# Tuning a nanobody against a Bordetella trematum methyltransferase domain-containing protein

Target sequence, possibly one domain of the protein: MDIRPYVIIAERRARSDGRTGIAVDLGFGSGAVPIFLLQRGWQVTAVDVDAVAVDDLHARVPKDLRPLLTVLCADFRTLQLPVCKFINAGYVLQYVSPREFRKFWKNMTHLLEKTASLLGIFFGKDDLFANYHQYSTFFSQEIEELFRGWDVFFWEEYSGMGQRNPDRKWHFFTTCAQKLC

Starting nanobody (VHH): QVQLQESGGGLVQPGGSLRLSCAASGFTSDNYLMSWVRQAPGEGREWVSDIMSSNGSTFYADSVKGRFTIARDNVKNTLYLLMDSLKSDDTAVYYCARLDYSPDLDNTDVTEHWGQGTQVTVSS

Computed backbone of the complex, before any changes:
């Protein structure tokens, strides 16, 4: 299992000026995306709360790429992130509470360089997460407002039951966007 | 059974043009990335261009930007690469690649398919 295509195009868009730089992966889980970014020449800051995931990533990264990796066992919601050209916020945004979401979003997106790319997955109102008030879920219009002034170059909505876990109700939006200013 | 088949390669003079085709058959997914990737003798694979199925967005490597155009004919299930202003550095085997994915987060599998390649030679 490799890299989802929308990660690939977001990475390519982030380097469209001919340069890599610093990439941030929030909640990196299995480590597939950090390794992909390292192999493409990015300096990677990879963040996860799971100490096992952190140790596993350290062990799996080739020695010659390790100087490009900063891996942090930390809660991304309170962590000061570096200025960067790319953020993968795939499966993490729902964990920022609704009350705190706008401040978090403003702070995170201020860390993006001009013309940087962001990949985000936003859960919708029909998702299981919408049953719990501590998680952020969104109407599509709210997501559009978050990206006002950005070039949204990929947008995909999914609603349905899981293929592996048919009792898990999914509703989410995958968004790739480039910051214009 | 799924298949990607490239054609349209050949010998061309510097400054010339070629159109590569990649015929796709047997695919049923509507969610995919298609790409052109090239490999010169003794070199690693070099990404050339992408097109996303969902919105038709196109992307180009700096080395070909402004000279190459990727396009898709959904009726014929054919991907094209229009190559203009060819240089000797463009000499390579050109491969068509396709990555199929499910938008469902529960299924994170990506299936990769490659064609056999078509040779492009830009003579000096």
């Amino acid at each position: 299992m490799d890299i989802r295509p929308y990660v690939i195009i977001a990475e390519r868009r982030a380097r469209s000026d001919g340069r890599t730089g610093i990439a941030v992966d929030l909640g990196f889980g299995s480590g597939a995306v950090p390794i992909f970014l390292l192999q493409r020449g990015w300096q990677v800051t990879a963040v996860d709360v799971d100490a096992v995931a952190v140790d596993d990533l350290h062990a799996r990264v080739p020695k010659d790429l390790r100087p490009l990796l900063t891996v942090l066992c930390a809660d991304f919601r309170t962590l000061q992130l570096p200025v960067c050209k790319f953020i993968n916020a795939g499966y993490v945004l729902q964990y920022v509470s609704p009350r705190e979401f706008r401040k978090f979003w403003k702070n995170m997106t201020h860390l993006l360089e001009k013309t940087a790319s962001l990949l985000g997955i936003f859960f919708g109102k029909d998702d299981l997460f919408a049953n719990y008030h501590q998680y952020s879920t969104f109407f599509s219009q709210e997501i559009e407002e978050l990206f006002r002034g950005w070039d949204v170059f990929f947008w995909e909505e999914y609603s349905g039951m899981g293929q592996r876990n048919p009792d898990r109700k999914w509703h989410f939006f995958t968004t790739c966007a480039q910051k214009l200013c | 059974q799924v298949q990607l088949q490239e054609s349209g390669g050949g010998l061309v003079q510097p400054g010339g043009s070629l159109r590569l085709s990649c015929a796709a058959s047997g695919f049923t997914s509507d969610n995919y990335l298609m790409s052109w990737v090239r490999q010169a003798p003794g070199e690693g694979r070099e990404w050339v261009s992408d097109i996303m199925s969902s919105n038709g967005s196109t992307f180009y490597a700096d080395s070909v930007k402004g000279r190459f155009t990727i396009a898709r004919d959904n009726v014929k299930n054919t991907l094209y690469l229009l190559m203009d202003s060819l240089k000797s550095d463009d000499t390579a085997v050109y491969y068509c690649a396709r990555l199929d994915y499910s938008p469902d987060l529960d299924n994170t599998d990506v299936t990769e398919h490659w064609g056999q390649g078509t040779q492009v030679t830009v003579s000096s």

The site spans the target's N-terminal residues, a helix carrying P5, Y6, I8, I9 and R12, a strand region from F153 to Y158, and a loop containing Q163 and R164. The nanobody's CDR3 also reaches a hydrophobic cluster of target residues: Y91, I121, F123, W170 and F172.

All structures and binding outcomes here are computed, not measured. Numbering runs sequentially along each chain, without an antibody scheme. Every change is made to the nanobody, and each trial is compared with the current lead, the best design so far.

## Trial 1: S57->K/N107->F

S57 in CDR2 hydrogen-bonds to the backbone of target F153, while N107 in CDR3 bonds to target Q163 and, through its backbone, R4. The pair is predicted to diminish binding and is dropped. K57 forms a salt bridge with target D151, and F107 rests against Q163 without the hydrogen bond. Either larger side chain could be responsible.

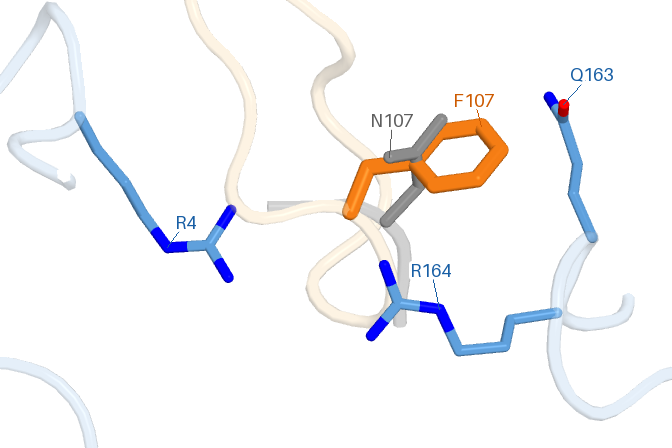
N107->F beside target R4, Q163 and R164, with the old side chain gray, the new one orange and target residues blue. In every panel, a dashed line is a polar contact in that particular model; some don't hold up in repeat predictions, and the text doesn't count them.

## Trial 2: N55->E/T108->D

N55 in CDR2 hydrogen-bonds to the target's F153 backbone, and T108 in CDR3 only grazes target R4. Predicted affinity rises, making this the current lead. E55 has no lasting contact and D108 merely brushes target D2 and R4, although binder L99 now meets target P5. D108 might benefit from R4's positive charge, but the contacts offer no clear explanation.

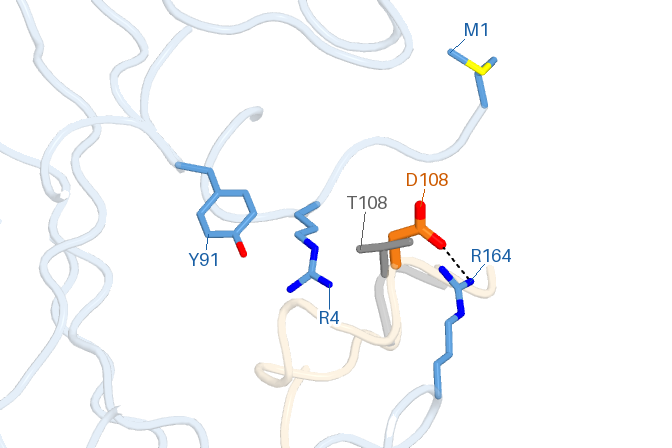
T108->D with target M1, R4, Y91 and R164.

## Trial 3: V110->Y

V110 in CDR3 lies against target D2 and hydrogen-bonds to it through its backbone. Tyrosine is expected to reduce affinity sharply, so valine stays. Y110 still touches D2 but loses the bond. The ring may be too bulky to sit comfortably beside the target's N-terminus.

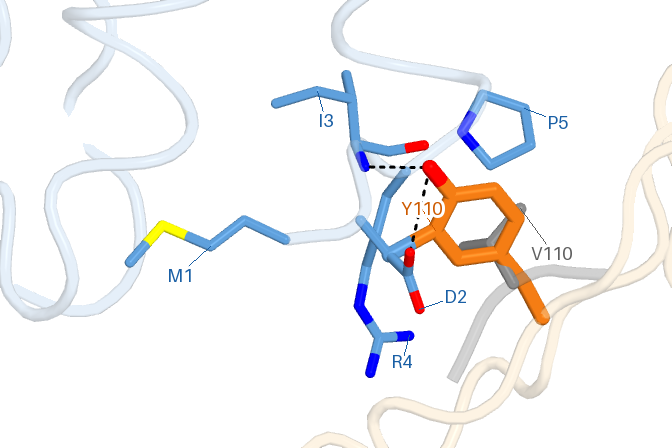
V110->Y beside target residues M1 through P5.

## Trial 4: L99->H/V110->I

In CDR3, L99 touches target P5 and V110 touches target D2. Predicted affinity is essentially unchanged, and the current lead stands. H99 hardly reaches P5, while I110 contacts D2 and R4 without the backbone bond. Losing that bond thus seems insufficient to explain tyrosine's cost, though the two changes here could offset each other.

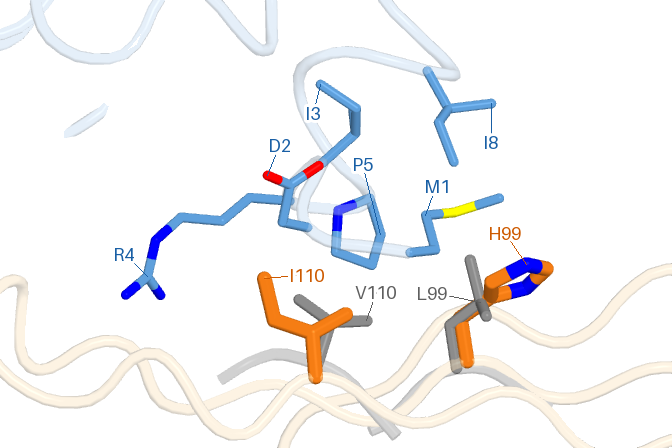
L99->H/V110->I with target residues including D2, R4 and P5.

## Trial 5: P103->L/N107->Y

P103 in CDR3 sits against target E156 and Y158, and N107 bonds to target R4 and Q163. Predicted affinity falls, and neither change is kept. L103 retains proline's partners, but Y107 loses its hydrogen bonds, and binder N31 and S57 lose theirs too. Together with trial 1, this suggests that aromatic rings suit position 107 poorly, although neither trial isolates the effect.

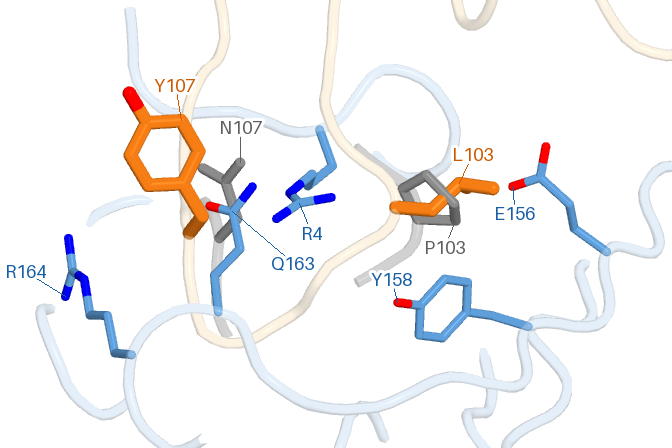
P103->L/N107->Y with target R4, E156, Y158, Q163 and R164.

## Trial 6: M52->V/N107->D

M52 in CDR2 spans target P5, I9 and F154, linking helix and strand, while N107 bonds to target R4 and Q163. This combination is predicted to diminish binding and is set aside. The shorter V52 no longer reaches P5, and D107 keeps the R4 bond but leaves Q163. Either loss could matter.

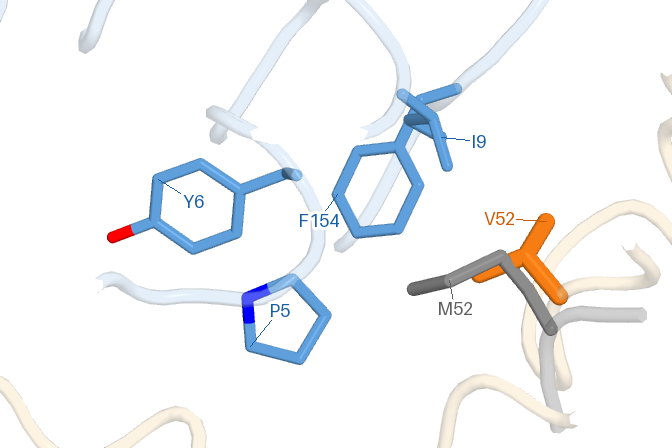
M52->V among target P5, Y6, I9 and F154.

## Trial 7: D50->Q/L105->I

D50 in CDR2 forms a salt bridge with target R12, and L105 in CDR3 nestles into the hydrophobic cluster. Predicted affinity falls steeply, and both changes are discarded. No reliable binding pose emerges, so new contacts cannot be read. Glutamine removes the charge that pairs with R12, and isoleucine branches closer to the backbone than leucine; either might unseat the nanobody.

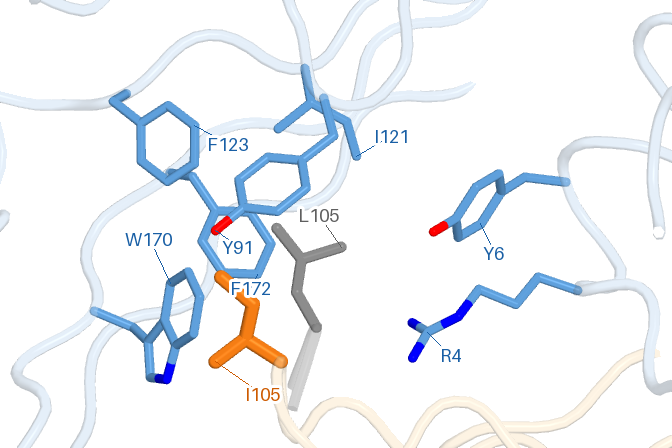
L105->I laid onto the earlier design's pose, with target residues including Y91, I121, F123, W170 and F172.

## Trial 8: N107->D

N107, which bonds to target R4 and Q163, now changes alone. Predicted affinity holds about level, so asparagine remains. D107 keeps the backbone bond to R4 and touches Q163 without bonding to it. The Q163 hydrogen bond therefore looks dispensable, and M52->V becomes the likelier cause of the loss in trial 6.

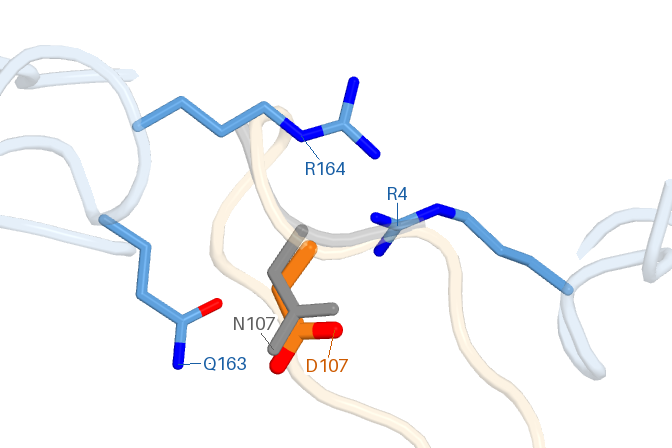
N107->D beside target R4, Q163 and R164.

## Trial 9: P103->A/L105->I

P103 contacts target E156 and Y158, while L105 occupies the hydrophobic cluster. These changes are expected to reduce affinity greatly and are not carried forward. Again the nanobody cannot be placed with confidence. L105->I is shared with trial 7, suggesting that the cluster needs leucine's particular shape, though the partner change may contribute each time.

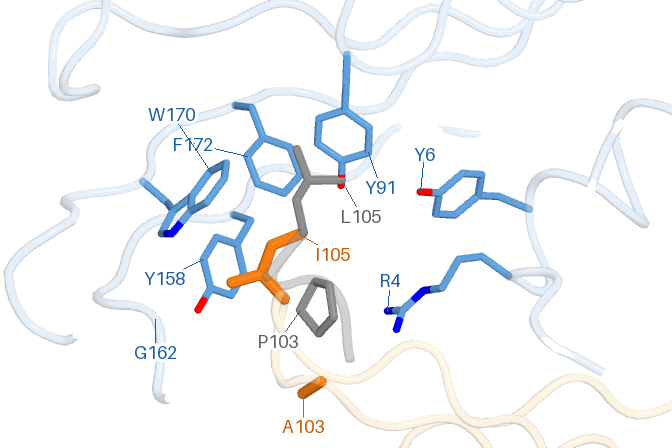
P103->A/L105->I with target residues including Y91, Y158, W170 and F172.

## Trial 10: M52->F/P103->R

M52 touches target P5, I9 and F154, and P103 touches target E156 and Y158. The pair is predicted to boost binding and becomes the current lead. F52 keeps methionine's partners and adds target Y6, while R103 forms a salt bridge with E156 and still lies against Y158. Binder S54 also replaces N31 in bonding to E156. Fuller hydrophobic packing and charge pairing are both plausible reasons, and this trial cannot separate them.

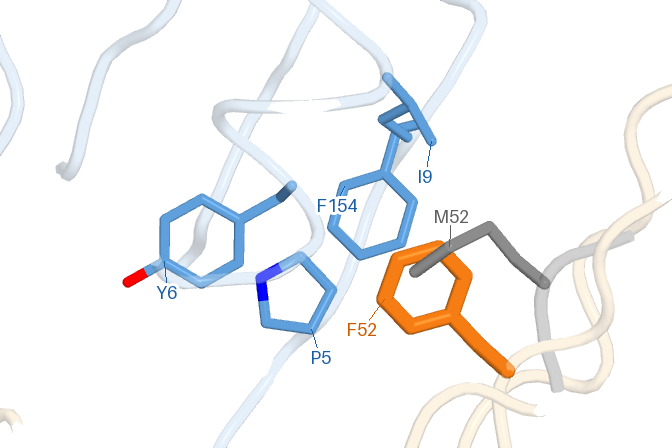
M52->F among target P5, Y6, I9 and F154.

## Trial 11: F52->V/N107->D

F52 covers target P5, Y6, I9 and F154, while N107 bonds to target R4 and Q163 and leans on R164. Predicted affinity falls, leaving the current lead in place. V52 retains only F154. D107 gains a salt bridge with R164, apparently too little to repay the lost helix packing.

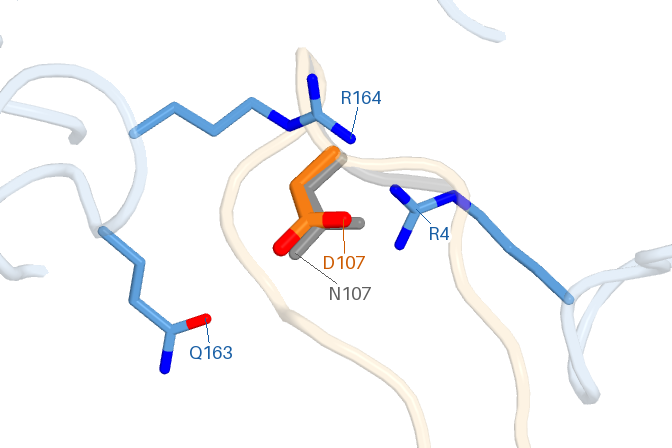
N107->D with target R4, Q163 and R164.

## Trial 12: F52->V

F52, which bridges the target's helix and F154, now changes alone. Valine is expected to reduce affinity, so phenylalanine stays. V52 again touches only F154, and binder L99 and Y101 lose contact with target P5 and Y6, respectively. Position 52 appears to need enough hydrophobic bulk to cover both surfaces.

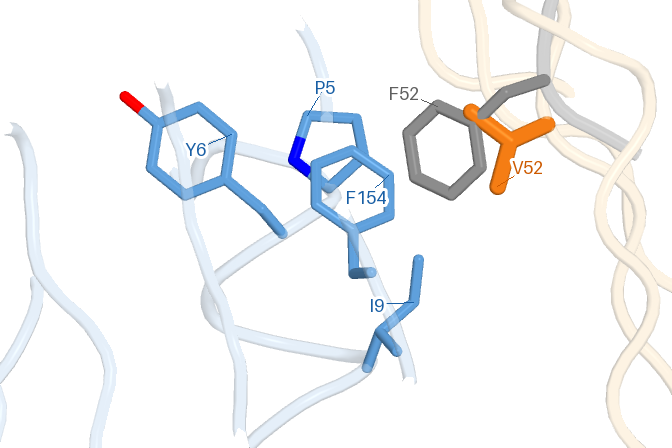
F52->V among target P5, Y6, I9 and F154.

## Trial 13: E55->N

E55 only skims target W155 and E156. Restoring the original asparagine is expected to enhance affinity, and this becomes the current lead. N55 hydrogen-bonds to the W155 backbone, though some CDR3 hydrogen bonds disappear. The new bond, or removal of a negative charge near E156, may explain the gain. In hindsight, T108->D is the likelier helper in trial 2, but it is untested alone.

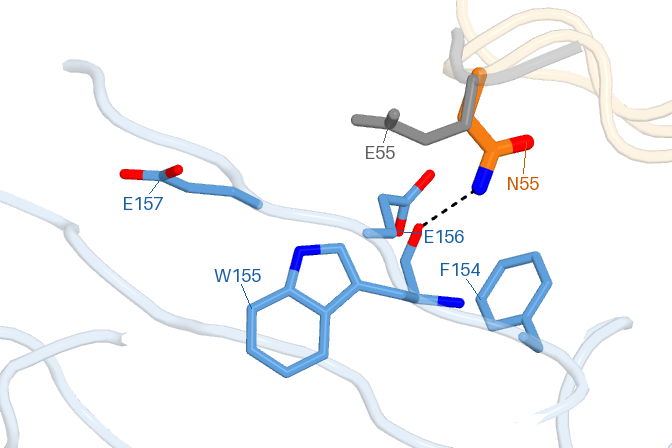
E55->N beside target F154, W155, E156 and E157.

## Trial 14: S102->D/R103->M

S102 in CDR3 bonds to target R4 through its backbone. In the current lead, R103 rests on target Y158 without the earlier salt bridge. Predicted affinity barely moves, and neither change is adopted. D102 preserves the backbone bond, and M103 touches target E156 and Y158, suggesting that a positive charge at 103 is not essential.

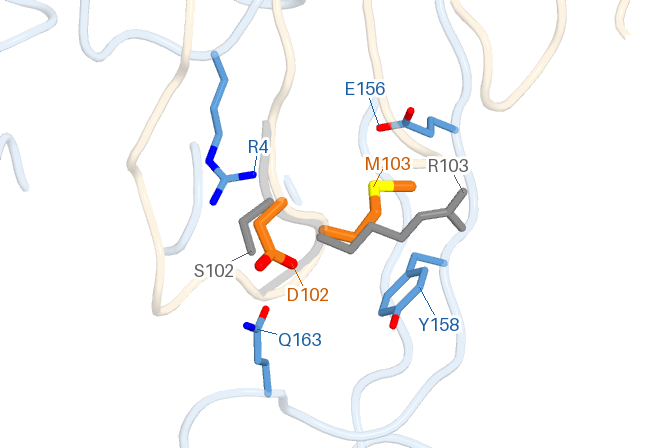
S102->D/R103->M with target R4, E156, Y158 and Q163.

## Trial 15: L33->W

L33 in CDR1 touches target P5. Tryptophan is predicted to diminish binding, so leucine is retained. W33 additionally reaches target I8 and R12, while binder Y101 loses target Y6. The large ring may disturb neighbouring packing, a reminder that added contacts need not mean a better fit.

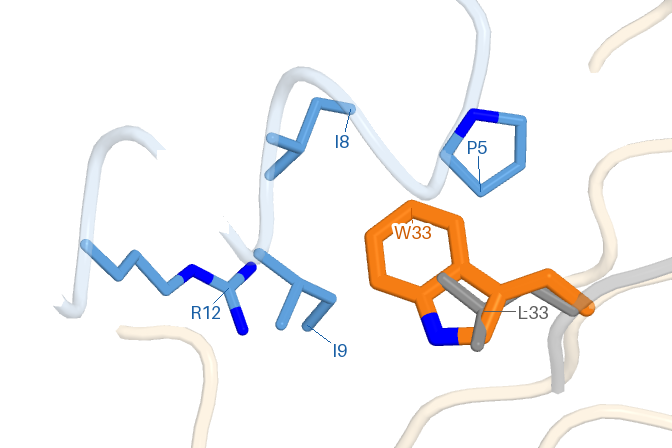
L33->W beside target P5, I8, I9 and R12.

## The final design

The best design overall is: QVQLQESGGGLVQPGGSLRLSCAASGFTSDNYLMSWVRQAPGEGREWVSDIFSSNGSTFYADSVKGRFTIARDNVKNTLYLLMDSLKSDDTAVYYCARLDYSRDLDNDDVTEHWGQGTQVTVSS

It carries M52->F/P103->R/T108->D, with position 55 back to asparagine. Its predicted binding is far better than the starting nanobody's, and its interface is modelled with confidence.

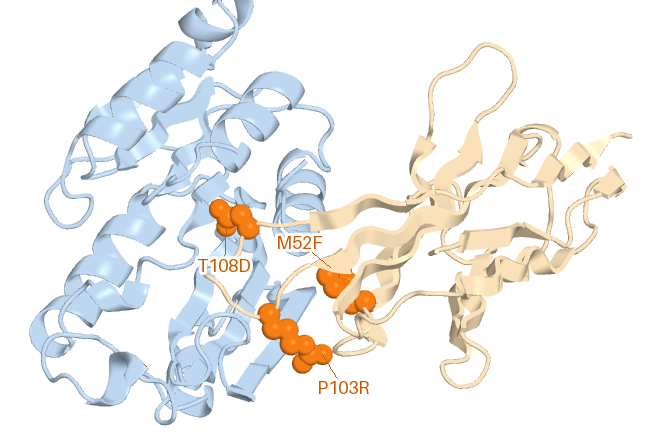
The final complex, with the target pale blue, the nanobody pale orange and side chains that differ from the start as orange spheres.

## What this target wants

The predictions favor well-fitted hydrophobic side chains at two binder positions: a large one such as phenylalanine at 52, spanning target P5, I9 and F154, and leucine at 105 in the hydrophobic cluster. Binder L33, L99 and Y101 gather around target P5, and binder D50 pairs with target R12. Keeping D50 and L105 looks prudent, although that evidence comes from paired changes.

Around these anchors, the predictions favor asparagine over glutamate at binder position 55 and accept asparagine or aspartate at 107, whose backbone holds target R4. Arginine at 103 and aspartate at 108 accompany predicted gains without being isolated. The changes to avoid are valine at 52, tryptophan at 33, tyrosine at 110 and, less certainly, isoleucine at 105 and aromatic rings at 107.